# Side-chain swaps in a minibinder against an anti-sigma factor antagonist

The target is an anti-sigma factor antagonist from Pseudonocardiaceae.

Target sequence: MRPGRVGTRGGVKPVEVVWADGYTVHVAVAGELNLATGDVVLRKLSSLVDRGYVHLVIDASKVSFCDSSGLGALLRARARASAVAGDLTIRSASPQLRRVLEIAGIQKLLLS

Starting binder sequence: DEEKFRRALDFLERLVRELKEGRGFRDKEDLEIVLKKMRKIKKAAERSGSELGRRILKAWREVEEEKEKL

This is the structural model for those sequences.
């Protein structure tokens, strides 16, 4: 488990690939989405796009908190996927994340 | 509705604090997406004449100022 050192302080990964099929990858995002963890999530999602996964499907049902850094990371990852004619969708969102997306008015951009 | 205003105000005030601290949105265009989507709340605040509405407009102006520094 060498590659997850930056984002696995204390053993909980903020982002983890669950399943991939063709050009689609299913990723779980968990815990707080803030400045530090948002950077980890963005880098992982960007690397998946670089590897040819153009459809990013996010399970964010275990996200406990999201600030504007976290929102920015999600939007930037979406922009990365869109740049290669793909997309990013959040298949499941915790109540806390859904509330923040709705207040920011971007739920229709991100939620499926 | 008062609860929607209170939640929007909390979001905007937190956003101002994060931007001033060098945290938060790093890309001006991402912040612009959010502000465009929140324009209905801004318009409602302009129409309300309420104290919560006025606080929302103040926080909005502060976010716009910080956005221009990005």
């Amino acid at each position: 488990m060498r590659p997850g050192r930056v984002g696995t302080r204390g053993g909980v990964k903020p982002v983890e690939v669950v399943w991939a099929d063709g050009y689609t990858v299913h990723v779980a995002v968990a815990g707080e989405l803030n400045l530090a963890t948002g950077d980890v999530v963005l880098r992982k999602l960007s690397s998946l796009v670089d590897r040819g996964y153009v459809h990013l499907v996010i399970d964010a049902s275990k996200v406990s908190f999201c600030d504007s850094s976290g929102l920015g990371a999600l939007l930037r990852a979406r922009a990365r996927a869109s740049a290669v004619a793909g997309d990013l969708t959040i298949r499941s969102a915790s109540p806390q994340l859904r509330r923040v997306l709705e207040i920011a008015g971007i739920q229709k951009l991100l939620l499926s | 509705d008062e609860e929607k205003f209170r939640r929007a105000l909390d979001f905007l005030e937190r956003l101002v604090r994060e931007l001033k601290e060098g945290r938060g949105f790093r890309d001006k265009e991402d912040l612009e997406i959010v502000l465009k989507k929140m324009r209905k709340i801004k318009k409602a605040a302009e129409r309300s004449g309420s104290e919560l509405g006025r606080r929302i407009l103040k926080a909005w102006r502060e976010v716009e100022e910080e956005k221009e520094k990005l």

Every structure described here, and every gain, loss or tie in binding, is a computational estimate rather than a measurement.

## The binder's loop and first helix

Q: Is F25I predicted to make the starting design a weaker binder?

A: Not weaker; much stronger, in fact, by prediction. In the binder's loop, F25 rests against target S68, L71 and G72. I25 keeps S68 and G72 but trades L71 for L75, so a compact, branched side chain may fit this helical surface better. Elsewhere, binder K37 exchanges target L109 for I106, and binder E18 stops packing against target D67. This variant becomes the template, the best design so far, on which further swaps are made.

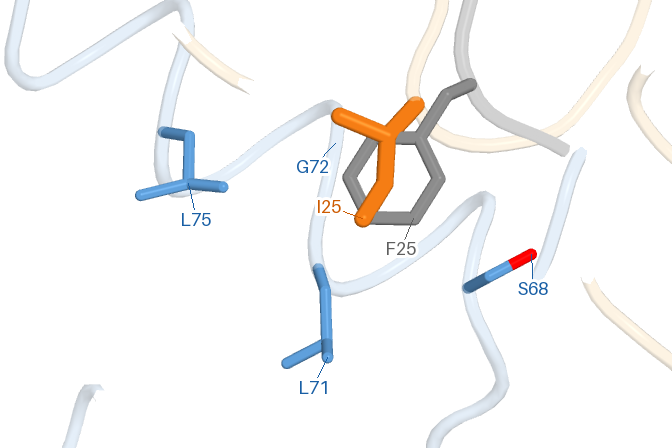
F25I beside target S68, L71, G72 and L75, with the old side chain gray, the new one orange and target residues blue. Only one of the repeated predictions is pictured each time, with dashes for its possible hydrogen bonds; only those that persist from model to model count as bonds in the text.

Q: If the template acquires R7Y, A8F, F11Y and D27N, which way would predicted binding move?

A: Sharply downward, most likely. In the template, R7 lies against target R99 and I103, A8 grazes target I103, F11 covers target L71, I103 and A104, and D27 forms a salt bridge with target R76. The variant cannot be placed reliably. Crowding near target I103 or loss of the bridge could contribute, but no swap is isolated.

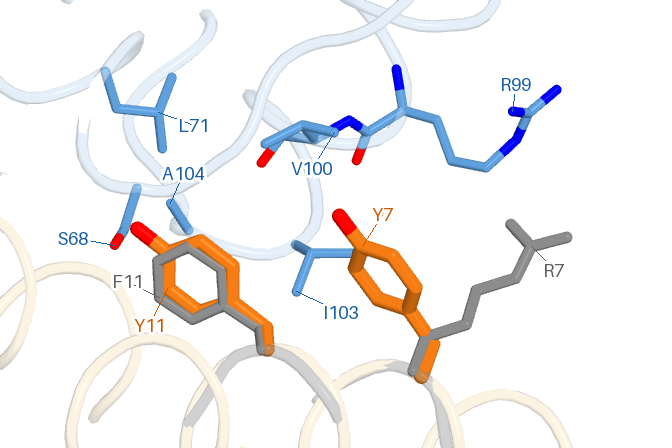
R7Y and F11Y laid onto the template's pose, with target S68, L71, R99, V100, I103 and A104.

Q: Would one expect the variant with R7Q, G24A, I25L and D27P to bind less well than the template?

A: Yes, far weaker binding is expected, and no dependable pose emerges. Besides replacing R7, the variant alters three loop contacts: the backbone hydrogen bond from G24 to target S69, the packing of I25, and the bridge from D27 to target R76. Removing glycine and adding proline may distort the loop.

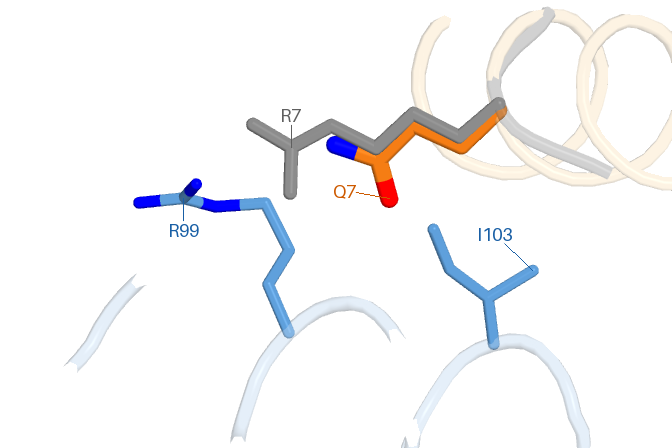
R7Q laid onto the template's pose, near target R99 and I103.

Q: Does E18D weaken the modelled interaction?

A: Yes, the modelled interaction weakens greatly. Binder E18 hydrogen-bonds to target S68 while sitting near the like charge of target D67. Aspartate keeps the charge with a shorter reach, which may matter in this template, but without a trustworthy pose the cause stays open.

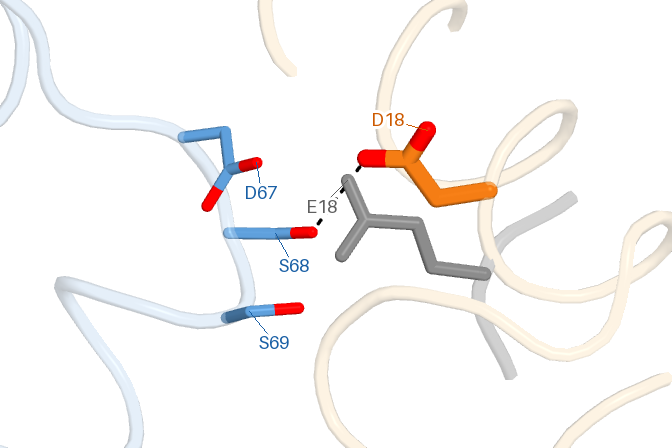
E18D beside target D67, S68 and S69.

Q: In predicted binding, is E18D with M38S an improvement or a regression?

A: A large predicted regression, with no settled pose. Binder M38, in the second helix, lies against target A104, and serine offers much less nonpolar surface. Since E18D alone already does badly here, the cost of M38S is unknown.

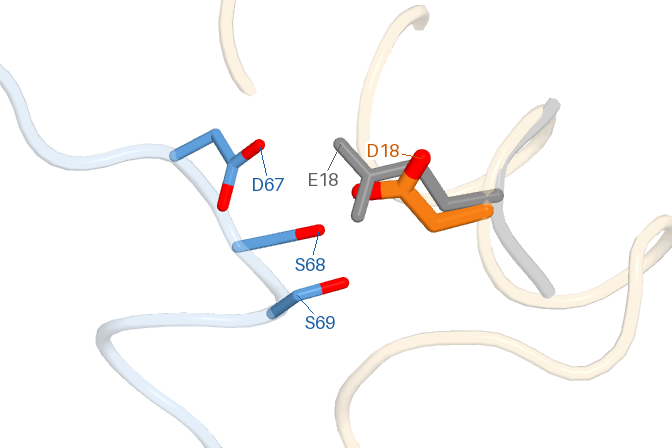
E18D laid onto the template's pose, with target D67, S68 and S69.

## Around target R99 to I106

Q: Is K37M predicted to make the template a weaker binder?

A: Yes, a much weaker one by prediction. Binder K37 contacts target G105 and I106. Methionine is similarly long and might seem suited to those neighbors, yet the variant has no reliable placement. The contacts do not explain the loss.

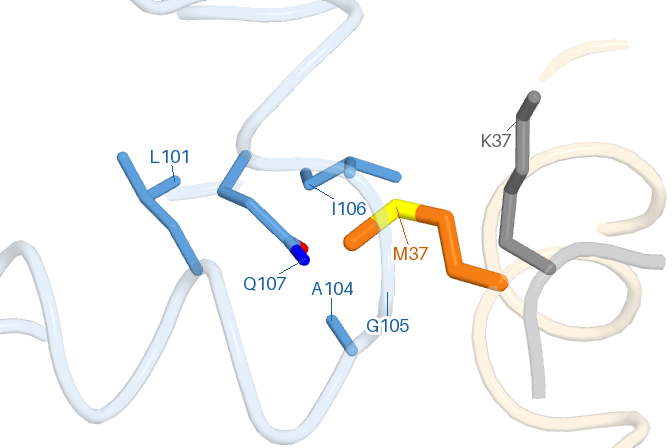
K37M laid onto the template's pose, with target L101, A104, G105, I106 and Q107.

Q: If the template acquires R7L, where does computed binding go?

A: Far downward, most likely. Binder R7 leans on target R99 and I103, bringing two positive charges close together. Leucine removes that repulsion, but the complex can no longer be modelled with confidence. Length or charge may be useful at this position.

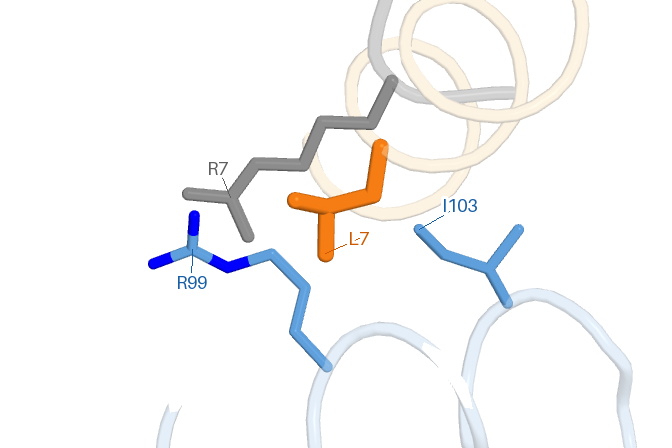
R7L beside target R99 and I103.

Q: Would one expect R7K with W60F to bind less well than the template?

A: No; better binding is expected. Binder K7 keeps target I103 and no longer sits close to target R99, which may ease repulsion while preserving a long, positive side chain. Binder position 60, in the third helix, has no steady target contact before or after, though it could act through the fold. Neither swap can take sole credit, and both enter the template.

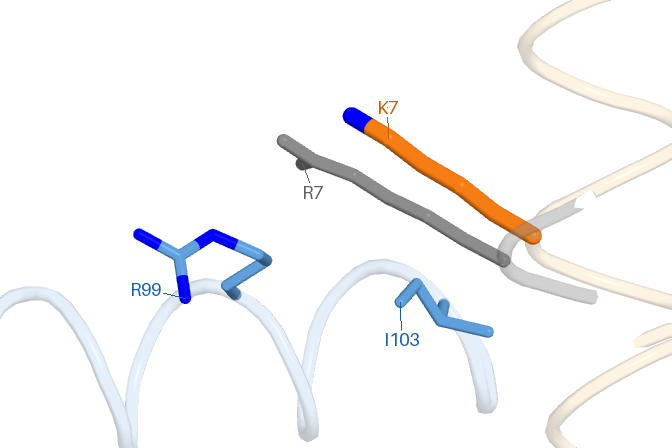
R7K beside target R99 and I103.

## Around target S68 and R76

Q: Do D1S, E18D, D27E and K37A together weaken the modelled interaction?

A: No, the modelled interaction tightens. Binder E18 hydrogen-bonds to target S68 and S69 in this template; D18 keeps only S68 but is no longer close to the negative target D67. Binder E27 still touches target R76, while the salt bridge passes from position 27 to binder E29. Binder A37 retains target G105 and loses I106, and position 1 makes no lasting contact either way.

All four swaps join the template. E18D does badly alone on the earlier template, so its effect appears to depend on the surrounding sequence.

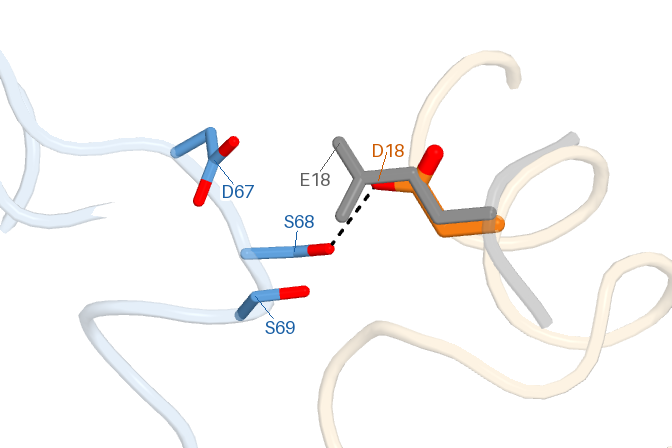
E18D with target D67, S68 and S69.

Q: In predicted binding, is the variant with F11W, R23M, E29K and D30Y an improvement or a regression?

A: A severe predicted regression, with no credible pose. Binder E29 and D30 both form salt bridges with target R76, and these swaps reverse one charge and erase the other. That is a plausible cause, although the variant also enlarges F11 and replaces R23, which rests on target L35.

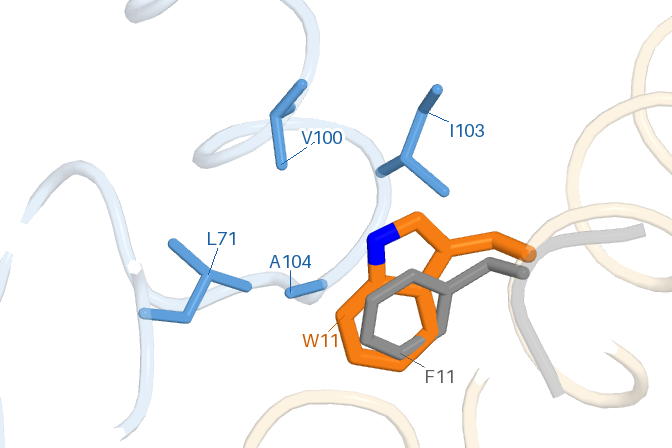
F11W laid onto the template's pose, with target L71, V100, I103 and A104.

Q: Is D30I predicted to make the template a weaker binder?

A: Yes, far weaker by prediction. Like D30, binder I30 sits against target L75 and R76, but it cannot form the salt bridge. Binder E29 also loses its bridge to R76, and binder I25 loses target S68 and L75. The aspartate seems to hold neighboring contacts in place as well as making its own.

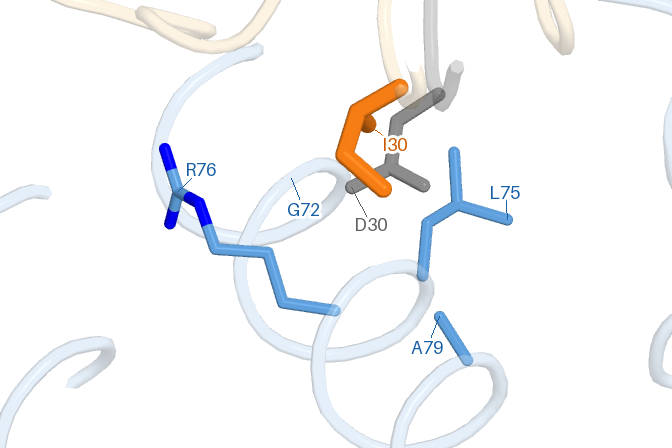
D30I beside target G72, L75, R76 and A79.

Q: If the template acquires G24K and V34T, which way would predicted binding move?

A: Steeply downward, most likely, and the pose becomes uncertain. The backbone of binder G24 hydrogen-bonds to target S69, and binder V34 brushes target L75, A104 and I106. Lysine may disfavor a loop shape that glycine allows, while threonine brings a hydroxyl to nonpolar surroundings. Either could be responsible.

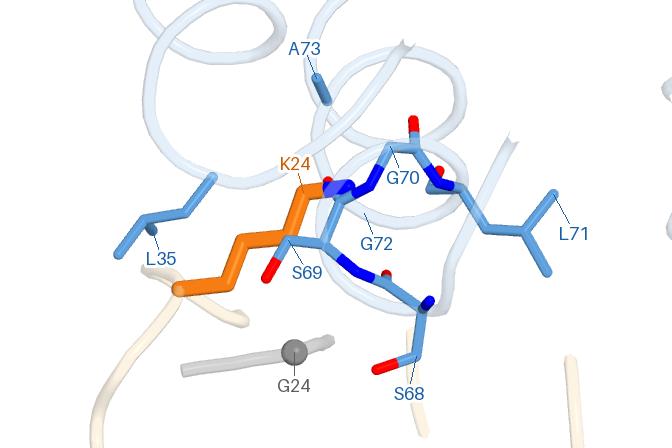
G24K laid onto the template's pose, with target L35 and S68 through A73.

Q: Would one expect D18L with E27D to bind less well than the template?

A: Yes, much weaker binding is expected, with no reliable pose. Leucine cannot make the side-chain hydrogen bond that links binder D18 to target S68. E27D restores the aspartate that earlier templates present to target R76, so D18L is the likelier cause, though it is not tested alone.

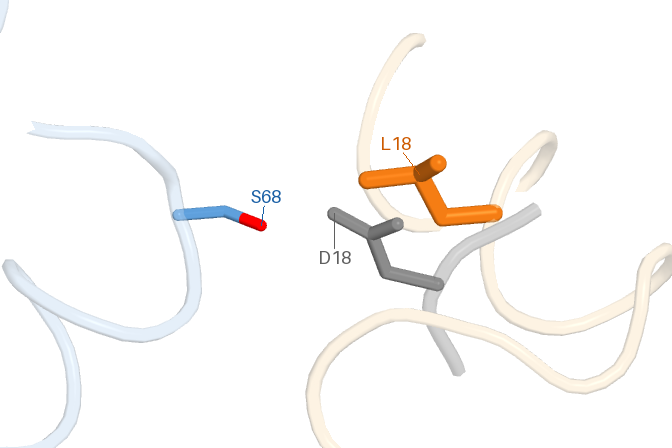
D18L beside target S68.

## The target's nonpolar patch and its rim

Q: Does I33V weaken the modelled interaction?

A: No, the modelled interaction is essentially unaffected. Binder I33 only skims target L75, R78, I106 and L109, and V33 keeps these light contacts except R78. Such a peripheral position can apparently spare a methyl group. The template keeps I33.

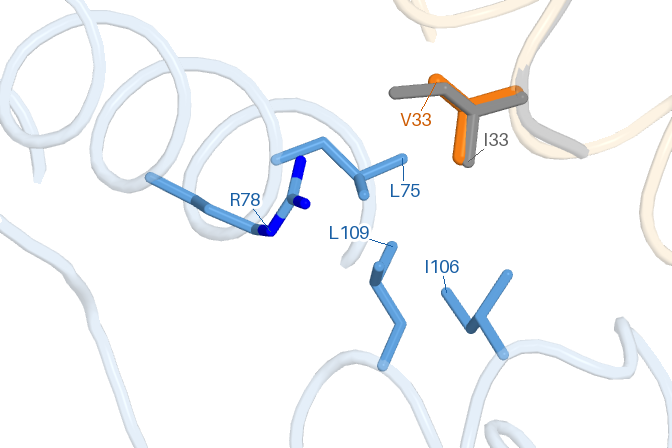
I33V near target L75, R78, I106 and L109.

Q: In predicted binding, is the variant with K7Y, F11Y, R23Y and V34F an improvement or a regression?

A: A large predicted regression. Binder Y7 touches target R99 as well as I103, Y23 stays on target L35, and F34 presses against target L71 and A104. Binder Y11, however, gives up target L71, I103 and A104 for V100. Its hydroxyl, or competition from the bulky F34, may displace the ring from that patch; the swaps cannot be separated.

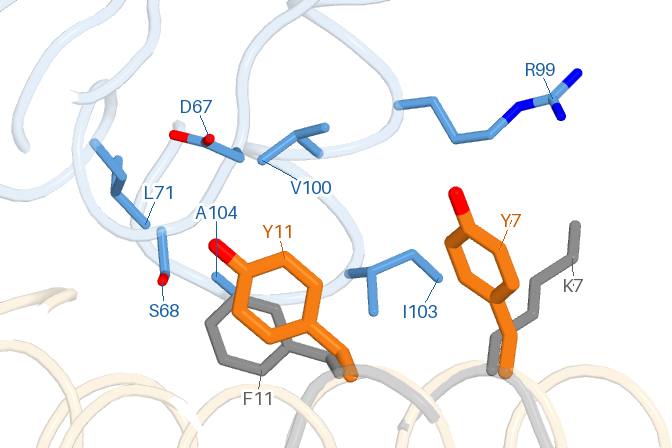
F11Y and K7Y with target D67, S68, L71, R99, V100, I103 and A104.

Q: Are F11V, G24Y, D30H and M38L predicted to make the template a weaker binder?

A: Yes, a far weaker one by prediction, with no dependable placement. Valine is probably too small to cover target L71, I103 and A104 as binder F11 does. The variant also loses the loop glycine and an acid paired with target R76, and reshapes the side chain at 38 beside target A104. Any of these could contribute.

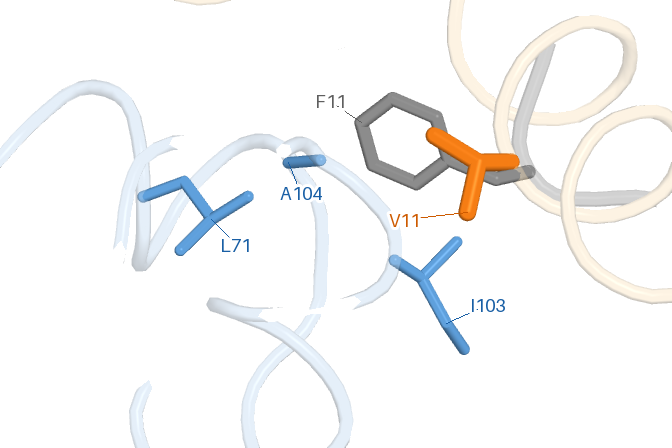
F11V laid onto the template's pose, with target L71, I103 and A104.

Q: If the template acquires R23L, G24H, I25N and E29W, where does computed binding go?

A: Far downward, most likely, and no clear pose remains. Binder residues 23 to 25 normally meet target L35, S68, S69, G72 and L75. The swaps remove this stretch's glycine and make position 25 polar, while W29 cannot form a salt bridge with target R76. The damage may well be shared among them.

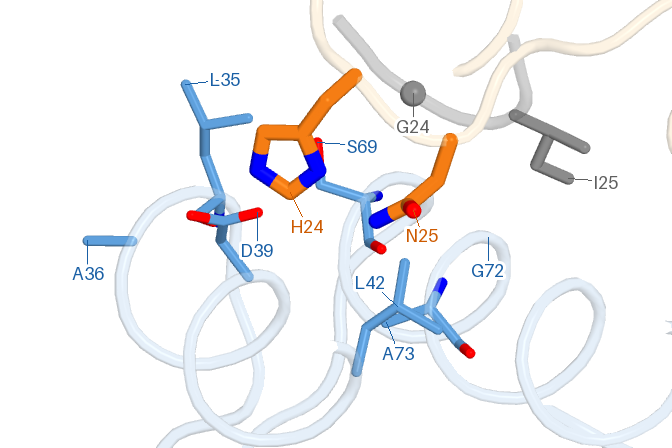
I25N and G24H laid onto the template's pose, with target L35, A36, D39, L42, S69, G72 and A73.

Q: Would one expect D18N with V34A to bind less well than the template?

A: Yes, far weaker binding is expected, and the variant cannot be positioned confidently. Asparagine could in principle keep the hydrogen bond to target S68, and binder V34 makes only light contact with target L75, A104 and I106. These contacts do not account for so large a loss.

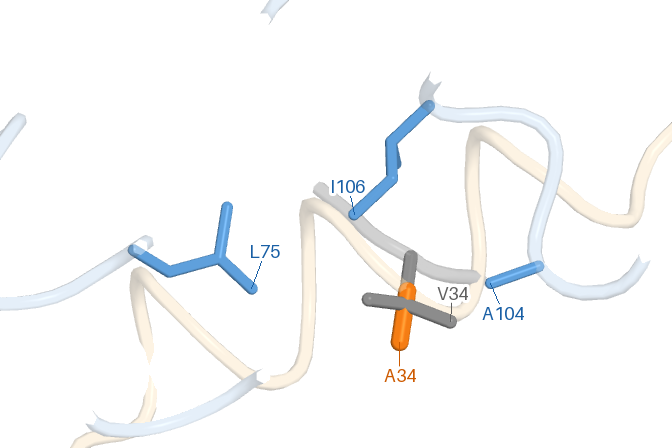
V34A laid onto the template's pose, with target L75, A104 and I106.

## The whole interface

The best design carries D1S, R7K, E18D, F25I, D27E, K37A and W60F. It is predicted to bind far better than the starting binder, and its interface is modelled with confidence.

Final binder sequence: SEEKFRKALDFLERLVRDLKEGRGIREKEDLEIVLKAMRKIKKAAERSGSELGRRILKAFREVEEEKEKL

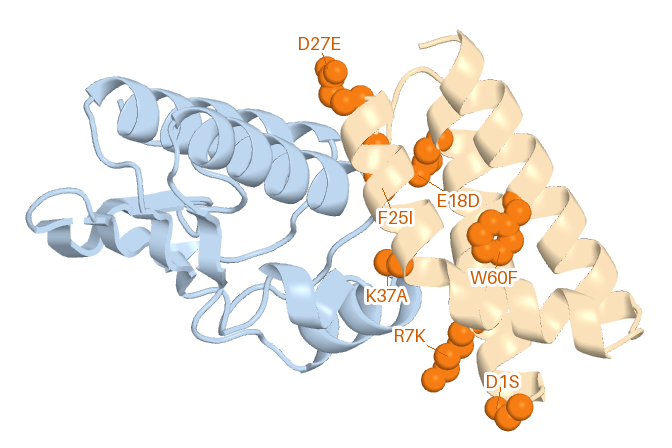
The final complex, with the target pale blue, the binder pale orange and side chains that differ from the start as orange spheres.

The predictions favor a binder that covers the target's nonpolar surface with well-fitted side chains: F11 on target L71, I103 and A104, M38 on target A104, and I25 on target S68, G72 and L75. Isoleucine at 25 is the only gain traced to a single swap. Beside it, the favored loop keeps G24 for its backbone hydrogen bond to target S69, and R23 against target L35.

Around this core, the predictions favor acidic binder residues at 27, 29 and 30 facing target R76, with the clearest evidence for D30. They also favor an acid at binder position 18 that hydrogen-bonds to target S68, its best length depending on context, and a long, positive side chain at 7 that reaches target I103 while staying clear of target R99. Binder position 33 accepts isoleucine or valine, and 37 accepts alanine alongside its accompanying swaps.

The predictions argue against the nonpolar swaps R7L, D30I and K37M, each costly on its own. Every variant that replaces binder F11, R23, G24, V34 or M38 also fares badly, but always with other swaps present, so keeping these residues is a cautious choice rather than a demonstrated requirement.